# Designing a nanobody against a BrnT family toxin

The target is a BrnT family toxin from an Omnitrophica bacterium.

Target sequence: MRIKGFDWNRWNIEHIDRHSVTPQEVEEACYNQPISRKTKNGLYIVYGQTDAGRYLFIVVRYNPQGIVYVITARIMTKKEQIYYHKRR

Starting nanobody, numbered sequentially along the chain: QVQLVESGGGLVQPGRSLRLSCAASGYDVEGGYLAWYRQAPGKQRELVASIFPDDDTDYADSVKGRFTISRDNGKNTVYLQMNSLKPEDTAVYYCNVNGPQYWGQGTQVTVSS

The predicted pose of the binder on its target:
């Protein structure tokens, strides 16, 4: 998956803010040594770190033009961090 | 192809309850991203409740404590339990998946004396 851009709106910005995550942090994590995997319903999980080193778990809808709609973003669990380190 | 069919709307008195259903086909409700929106006449659609792939939920401030989103993966259906209904909840309620990707036809909820 190659990300060319992000589809931000008031709803997804407000949702991730409740997890103390900003759009900038999501974008950083998506470009900083990310691991992605496809899941069902045309969704992808992206694992990455922000510039400040926060471990983010991100779910996106990917479109054919490489624009992603961010569904949710939060801090990785410890299990997810182990997965991320083994795969990067 | 994704199809979403809302049902369970109606006319109810203030303080009563309704349960809306969104039956999905061509989309797996388990591990999906589903939401309920509503639109009152002359107003924009507003997000009411969301359920996320990891079962996290989110609610508009105006409905917190009164509405509950849930899903039954066996029936591939998402619900909105609406308690303590107010006239301000009067709207067409829409089910949506994957953000603004697929929409149902809507079901009318009218709360009036």
């Amino acid at each position: 998956m190659r990300i060319k851009g992000f589809d931000w709106n008031r709803w997804n910005i407000e949702h991730i803010d409740r997890h103390s995550v900003t759009p900038q942090e999501v974008e950083e994590a998506c470009y900083n040594q990310p691991i992605s995997r496809k899941t069902k319903n045309g969704l992808y999980i992206v694992y990455g770190q922000t510039d400040a080193g926060r471990y983010l778990f991100i779910v996106v809808r990917y479109n054919p033009q490489g624009i992603v709609y961010v569904i949710t973003a939060r801090i990785m669990t410890k299990k997810e961090q182990i997965y991320y380190h083994k795969r990067r | 192809q994704v199809q979403l069919v809302e049902s369970g709307g109606g006319l109810v008195q203030p303080g009563r309850s309704l349960r809306l259903s969104c039956a999905a086909s061509g989309y797996d409700v388990e591990g999906g991203y589903l939401a309920w929106y509503r639109q009152a006449p002359g107003k924009q659609r507003e997000l009411v409740a969301s359920i996320f792939p990891d079962d996290d939920t989110d609610y508009a401030d105006s409905v917190k404590g009164r509405f509950t989103i849930s899903r039954d993966n066996g029936k591939n259906t998402v619900y909105l339990q609406m308690n303590s209904l107010k006239p301000e909840d009067t709207a067409v309620y829409y089910c949506n998946v994957n953000g603004p990707q697929y929409w149902g036809q809507g079901t009318q909820v009218t709360v009036s004396s």

Nothing here was measured: all structures and effects on binding are computed predictions.

## Arginine in place of Gly32

Q: The binder's Gly32, in CDR1, only grazes the target's Asn41. What does arginine do here?

A: Predicted affinity falls sharply, and the starting design remains the baseline. The model finds no reliable pose, perhaps because a long, charged side chain has no room.

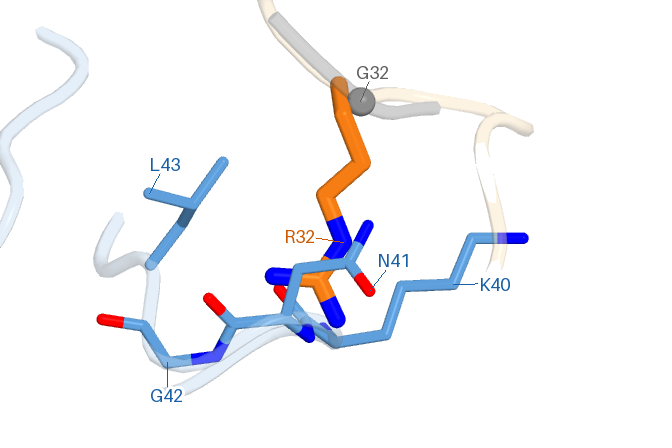
Arginine in place of Gly32, overlaid on the earlier pose near target Lys40, Asn41 and Leu43, with the old side chain gray, the new one orange and target residues blue. These views use one predicted model apiece and draw its polar contacts as dashes; only those that persist from model to model count as bonds in the text.

## Isoleucine in place of Gly32

Q: How does uncharged isoleucine fare at the same spot beside target Asn41?

A: It ranks far lower and is dropped. The pose is again uncertain, which suggests that charge alone is not the trouble.

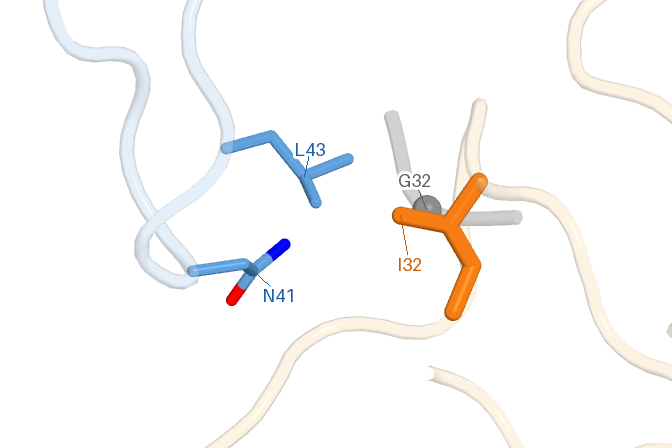
Isoleucine in place of Gly32, with target Asn41 and Leu43.

## Aspartate in place of Asn98

Q: In CDR3, Asn98 hydrogen-bonds to the backbone of target Asn41 and lies against target Arg61, bonding to it through its own backbone. What follows with aspartate?

A: The design is more likely to bind, by the model, and becomes the baseline. Asp98 forms a salt bridge with Arg61 and packs against the target's Leu43 and Ile71. The pose shifts, trading several contacts and giving binder Tyr33 a hydrogen bond to target His15. The charge pairing probably helps, though the shift may contribute too.

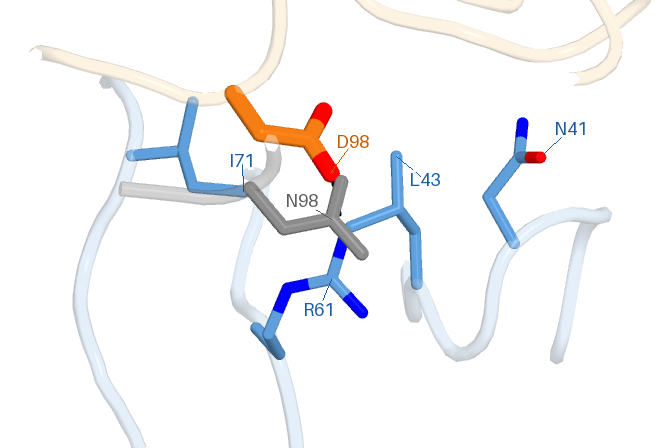
Aspartate in place of Asn98, with target Asn41, Leu43, Arg61 and Ile71.

## Serine in place of Asp56

Q: Asp56, in CDR2, rests against target Arg74 and forms a salt bridge with it. What if it becomes serine?

A: The change is predicted to be harmless but brings no gain, so the baseline stands. Ser56 hydrogen-bonds to Arg74, while binder Asp54 loses its own bridge to that arginine. New contacts elsewhere may offset the losses.

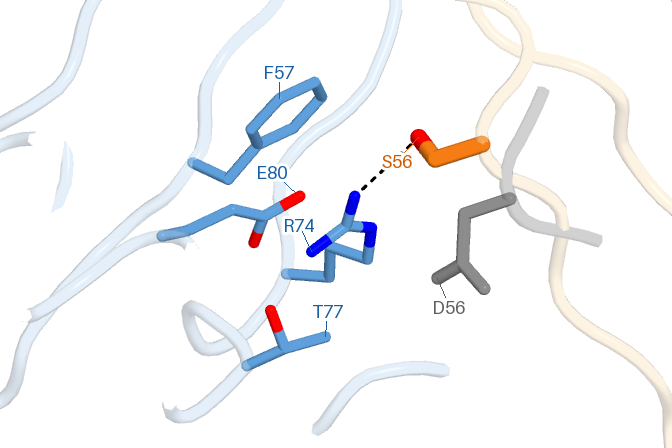
Serine in place of Asp56, with target Phe57, Arg74 and Glu80.

## Methionine in place of Phe52

Q: Phe52, also in CDR2, leans on the target's Thr72 and Arg74. How does methionine compare?

A: It is inferior by the score and is set aside. Met52 keeps Thr72 but loses Arg74, and binder Asp54 loses its salt bridge there too. A looser hold on that arginine is the likely cost.

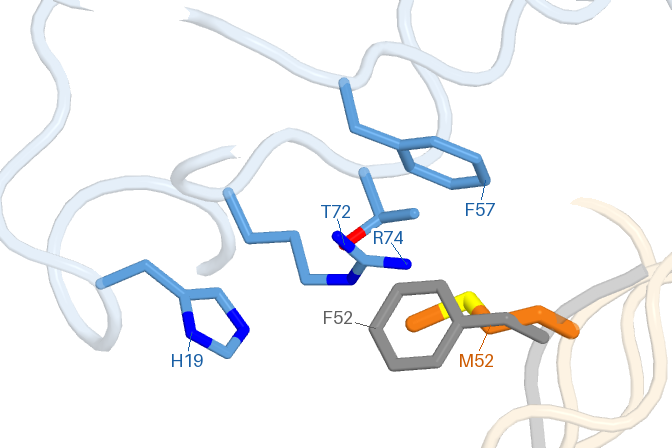
Methionine in place of Phe52, with target Phe57, Thr72 and Arg74.

## Phenylalanine in place of Pro100

Q: CDR3's Pro100 sits against target Trp11. What happens with phenylalanine?

A: This round ranks far lower, so proline stays. Phe100 makes no lasting contact with the target. Proline may both fit the tryptophan's surface and hold the short loop in shape.

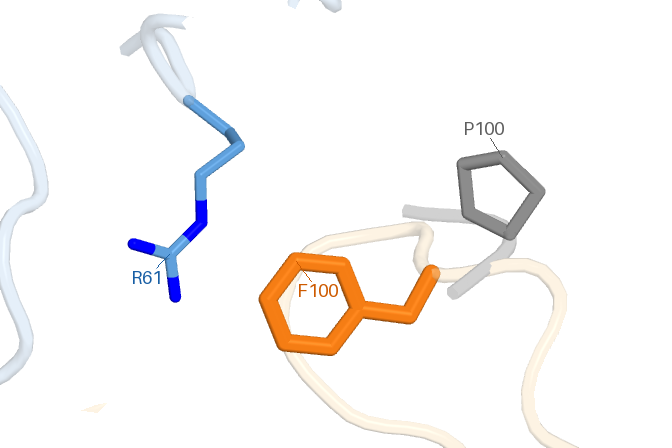
Phenylalanine in place of Pro100, with the old binder overlaid on the new pose near target Arg61.

## Methionine in place of Gly32

Q: Gly32 now brushes the target's Asn41 and Leu43. What does flexible methionine do there?

A: The variant is much less likely to bind, by the model, and is discarded. No dependable pose emerges, so even a pliable side chain seems hard to accommodate.

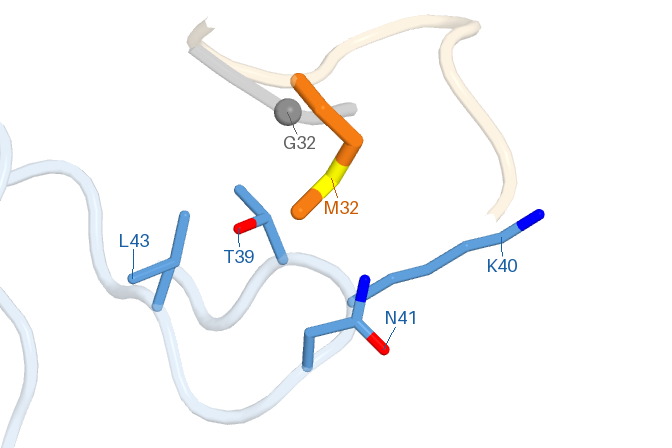
Methionine in place of Gly32, with target Thr39, Lys40, Asn41 and Leu43.

## Asparagine in place of Asp54

Q: In CDR2, Asp54 packs against target Phe57 and pairs with Arg74, while lying near the target's negatively charged Glu80. What comes of asparagine?

A: Predicted affinity rises, and this becomes the baseline. Asn54 keeps Phe57 and hydrogen-bonds to Glu80, while binder Pro53 gains contact with target Thr39. Replacing repulsion with a hydrogen bond apparently outweighs the lost salt bridge.

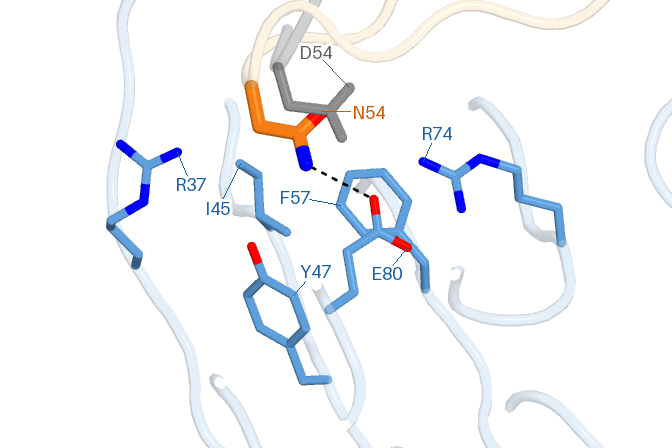
Asparagine in place of Asp54, with target Phe57, Arg74 and Glu80.

## Arginine in place of Gly99

Q: Gly99, in CDR3, lightly touches the target's Trp11 and Tyr69. How does arginine fare?

A: It is predicted to be very harmful and is not kept. Arg99 finds no stable partner, although binder Asp58 gains a hydrogen bond to target His19. The contacts explain little; the loop may need glycine's backbone freedom.

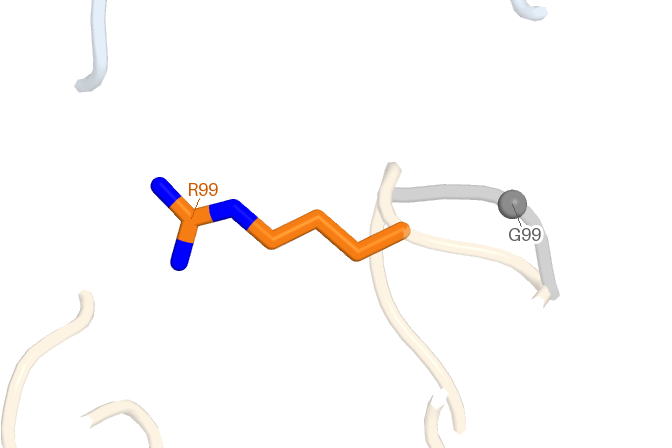
Arginine in place of Gly99, with the old binder overlaid on the new pose and no target residue close enough to draw.

## Leucine in place of Pro100

Q: What if leucine replaces the proline that rests on target Trp11?

A: The design ranks lower and the baseline holds. Leu100 merely skims target Arg61. Like phenylalanine, it gives up Trp11, suggesting that a hydrophobic side chain is not enough here.

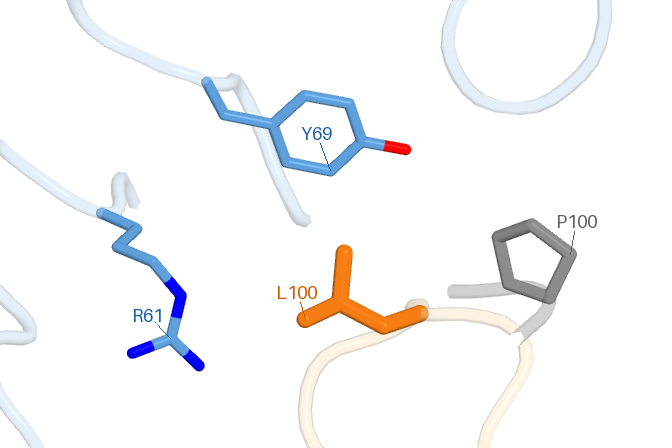
Leucine in place of Pro100, with target Arg61 and Tyr69.

## Alanine in place of Asp56

Q: Asp56 still forms a salt bridge with target Arg74 and now lies close to the like charge of target Glu80. What does alanine do?

A: It is superior by the score and joins Asp98 and Asn54 in the baseline. Ala56 makes only faint contact with either residue, so relief from repulsion is the likely benefit. Serine also removed the charge, without a gain, but that round still had Asp54, and Asp56 was not yet crowding Glu80.

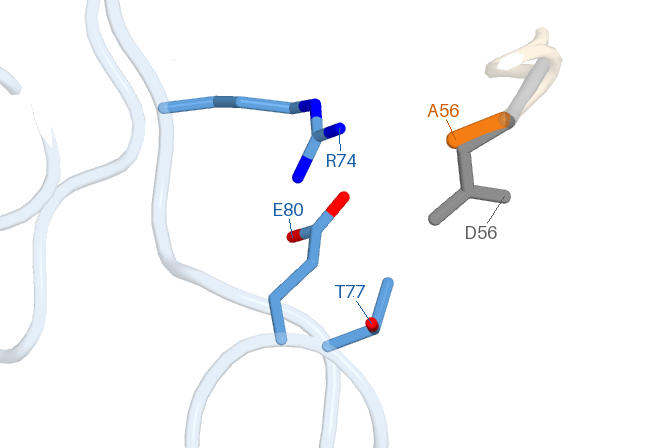
Alanine in place of Asp56, with target Arg74, Thr77 and Glu80.

## Tyrosine in place of Pro53

Q: CDR2's Pro53 nestles against Thr39, Ile45 and Val59 on the target's strands. What is the effect of tyrosine?

A: Predicted affinity falls steeply, and the change is dropped. The model cannot place the binder with confidence. The large ring may not fit a patch that suits compact proline.

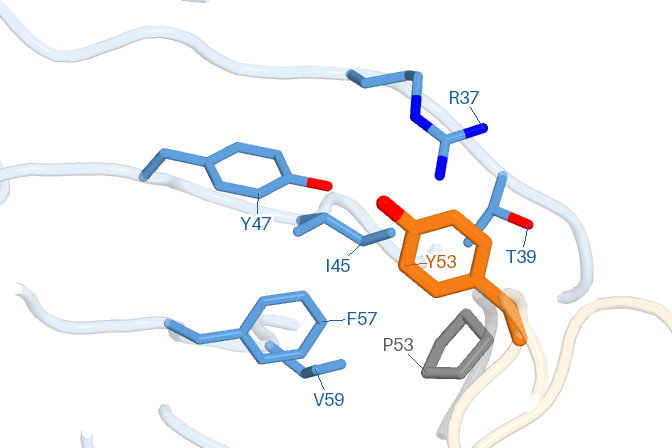
Tyrosine in place of Pro53, overlaid on the earlier pose near target Thr39, Ile45 and Val59.

## Glycine in place of Pro53

Q: And if glycine faces that same patch of target Thr39, Ile45 and Val59?

A: It is far inferior by the score, so Pro53 stays. Gly53 holds no consistent contact, and binder Phe52 moves onto Ile45 and Val59, abandoning target Thr72 and Arg74. Together with tyrosine, this suggests the site needs proline's particular size and rigidity.

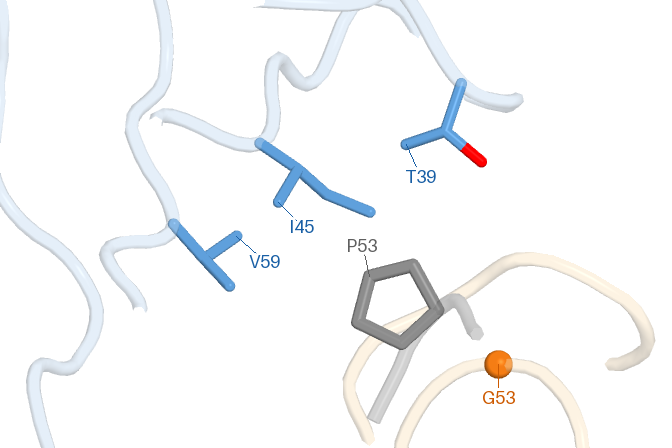
Glycine in place of Pro53, with target Thr39, Ile45 and Val59.

## Phenylalanine in place of Tyr27

Q: Tyr27, in CDR1, lies against target Asn41. What happens when it becomes phenylalanine, losing its hydroxyl?

A: The change is predicted to be harmful and is not carried forward. Phe27 still touches Asn41, and binder Glu30 gains packing against target Lys40, so the contacts do not explain the decline.

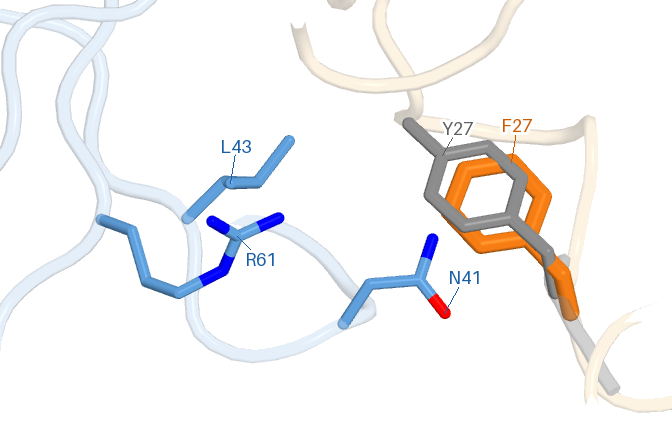
Phenylalanine in place of Tyr27, with target Asn41, Leu43 and Arg61.

## Aspartate in place of Phe52

Q: Phe52 now covers the target's Phe57, Thr72 and Arg74. How does aspartate compare?

A: It ranks about level, and the baseline is unchanged. Asp52 loses Thr72 but keeps Phe57 and forms a salt bridge with Arg74. Binder Asn54 also gains hydrogen bonds to target Arg37 and Tyr47. These polar contacts seem to compensate for the ring.

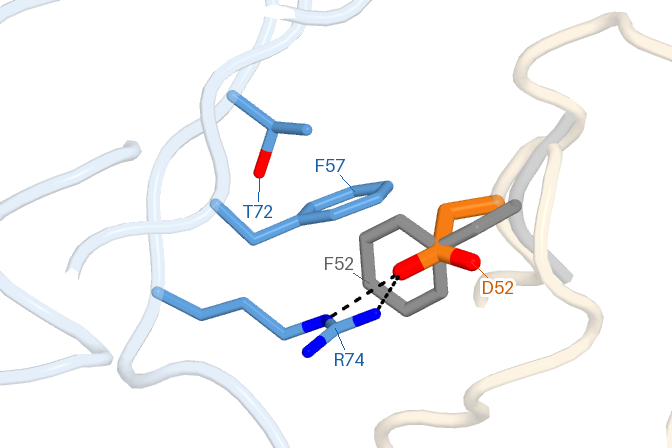
Aspartate in place of Phe52, with target Phe57, Thr72 and Arg74.

## Phenylalanine in place of Gly32

Q: What does phenylalanine do where Gly32 grazes target Asn41 and Leu43?

A: The design ranks much lower, and glycine is retained. Phe32 does pack against both residues, but binder Leu47 loses target Arg18 and binder Pro53 loses target Thr39. As with the other replacements here, added bulk or a less flexible backbone probably disturbs the wider fit.

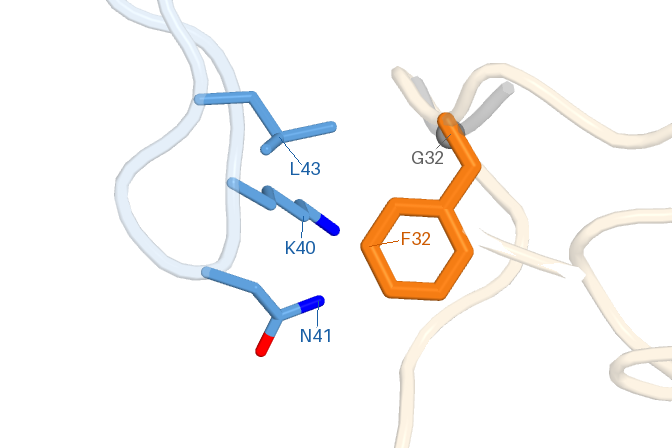
Phenylalanine in place of Gly32, with target Lys40, Asn41 and Leu43.

## Tyrosine in place of Phe52

Q: How does tyrosine fare where Phe52 meets target Phe57, Thr72 and Arg74?

A: Predicted affinity holds roughly steady, so Phe52 stays. Tyr52 keeps all three contacts and adds a hydrogen bond to Arg74. The binder's framework residues Tyr37 and Trp103 lose contact with target Trp11, which may cancel the gain.

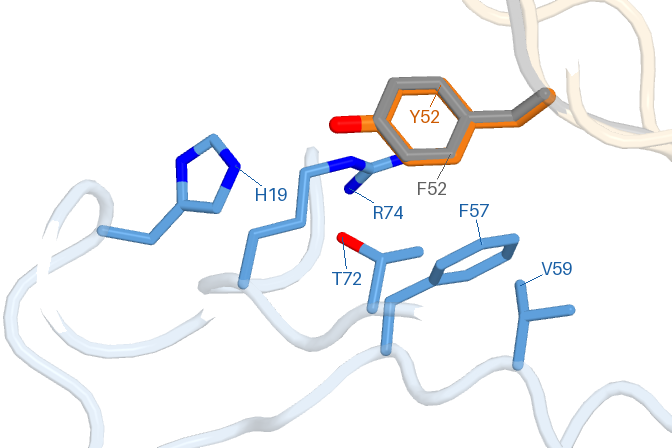
Tyrosine in place of Phe52, with target Phe57, Thr72 and Arg74.

## What this target wants from a binder

The best design carries aspartate in place of Asn98, asparagine in place of Asp54 and alanine in place of Asp56. It ranks far higher than the start, and its predicted interface is confident.

Final sequence: QVQLVESGGGLVQPGRSLRLSCAASGYDVEGGYLAWYRQAPGKQRELVASIFPNDATDYADSVKGRFTISRDNGKNTVYLQMNSLKPEDTAVYYCNVDGPQYWGQGTQVTVSS

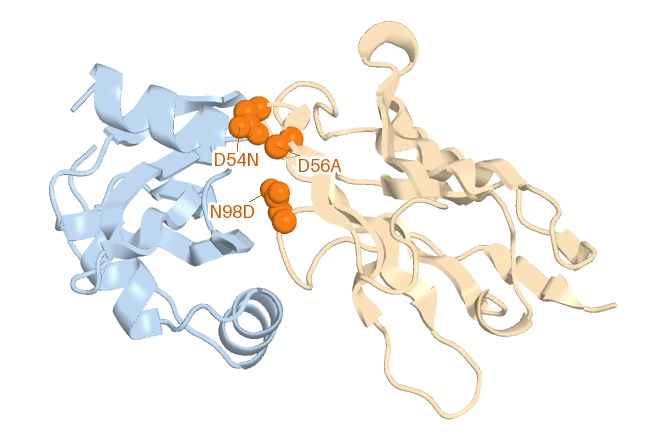
The final complex, with the target pale blue, the binder pale orange and the changed side chains as orange spheres.

In CDR3, the predictions favor a negative charge at position 98 facing target Arg61, followed by Gly99 and Pro100. That proline joins framework Tyr37 and Trp103 against target Trp11.

In CDR2, they favor Pro53 on the target's Thr39, Ile45 and Val59, and neutral residues near target Glu80: a hydrogen-bonding amide at 54 and small alanine at 56. Position 52 tolerates phenylalanine, tyrosine or aspartate, each of which engages target Arg74.

In CDR1, they favor tyrosine at 27 against target Asn41 and glycine at 32. Binder Glu30 pairs with target Lys40, and Tyr33 reaches target His15, Ile71 and Thr72, though neither position was varied.

The model disfavors bulk at 32 or 99, replacing either proline, methionine at 52 and negative charge beside Glu80, even when that charge also makes a salt bridge with Arg74.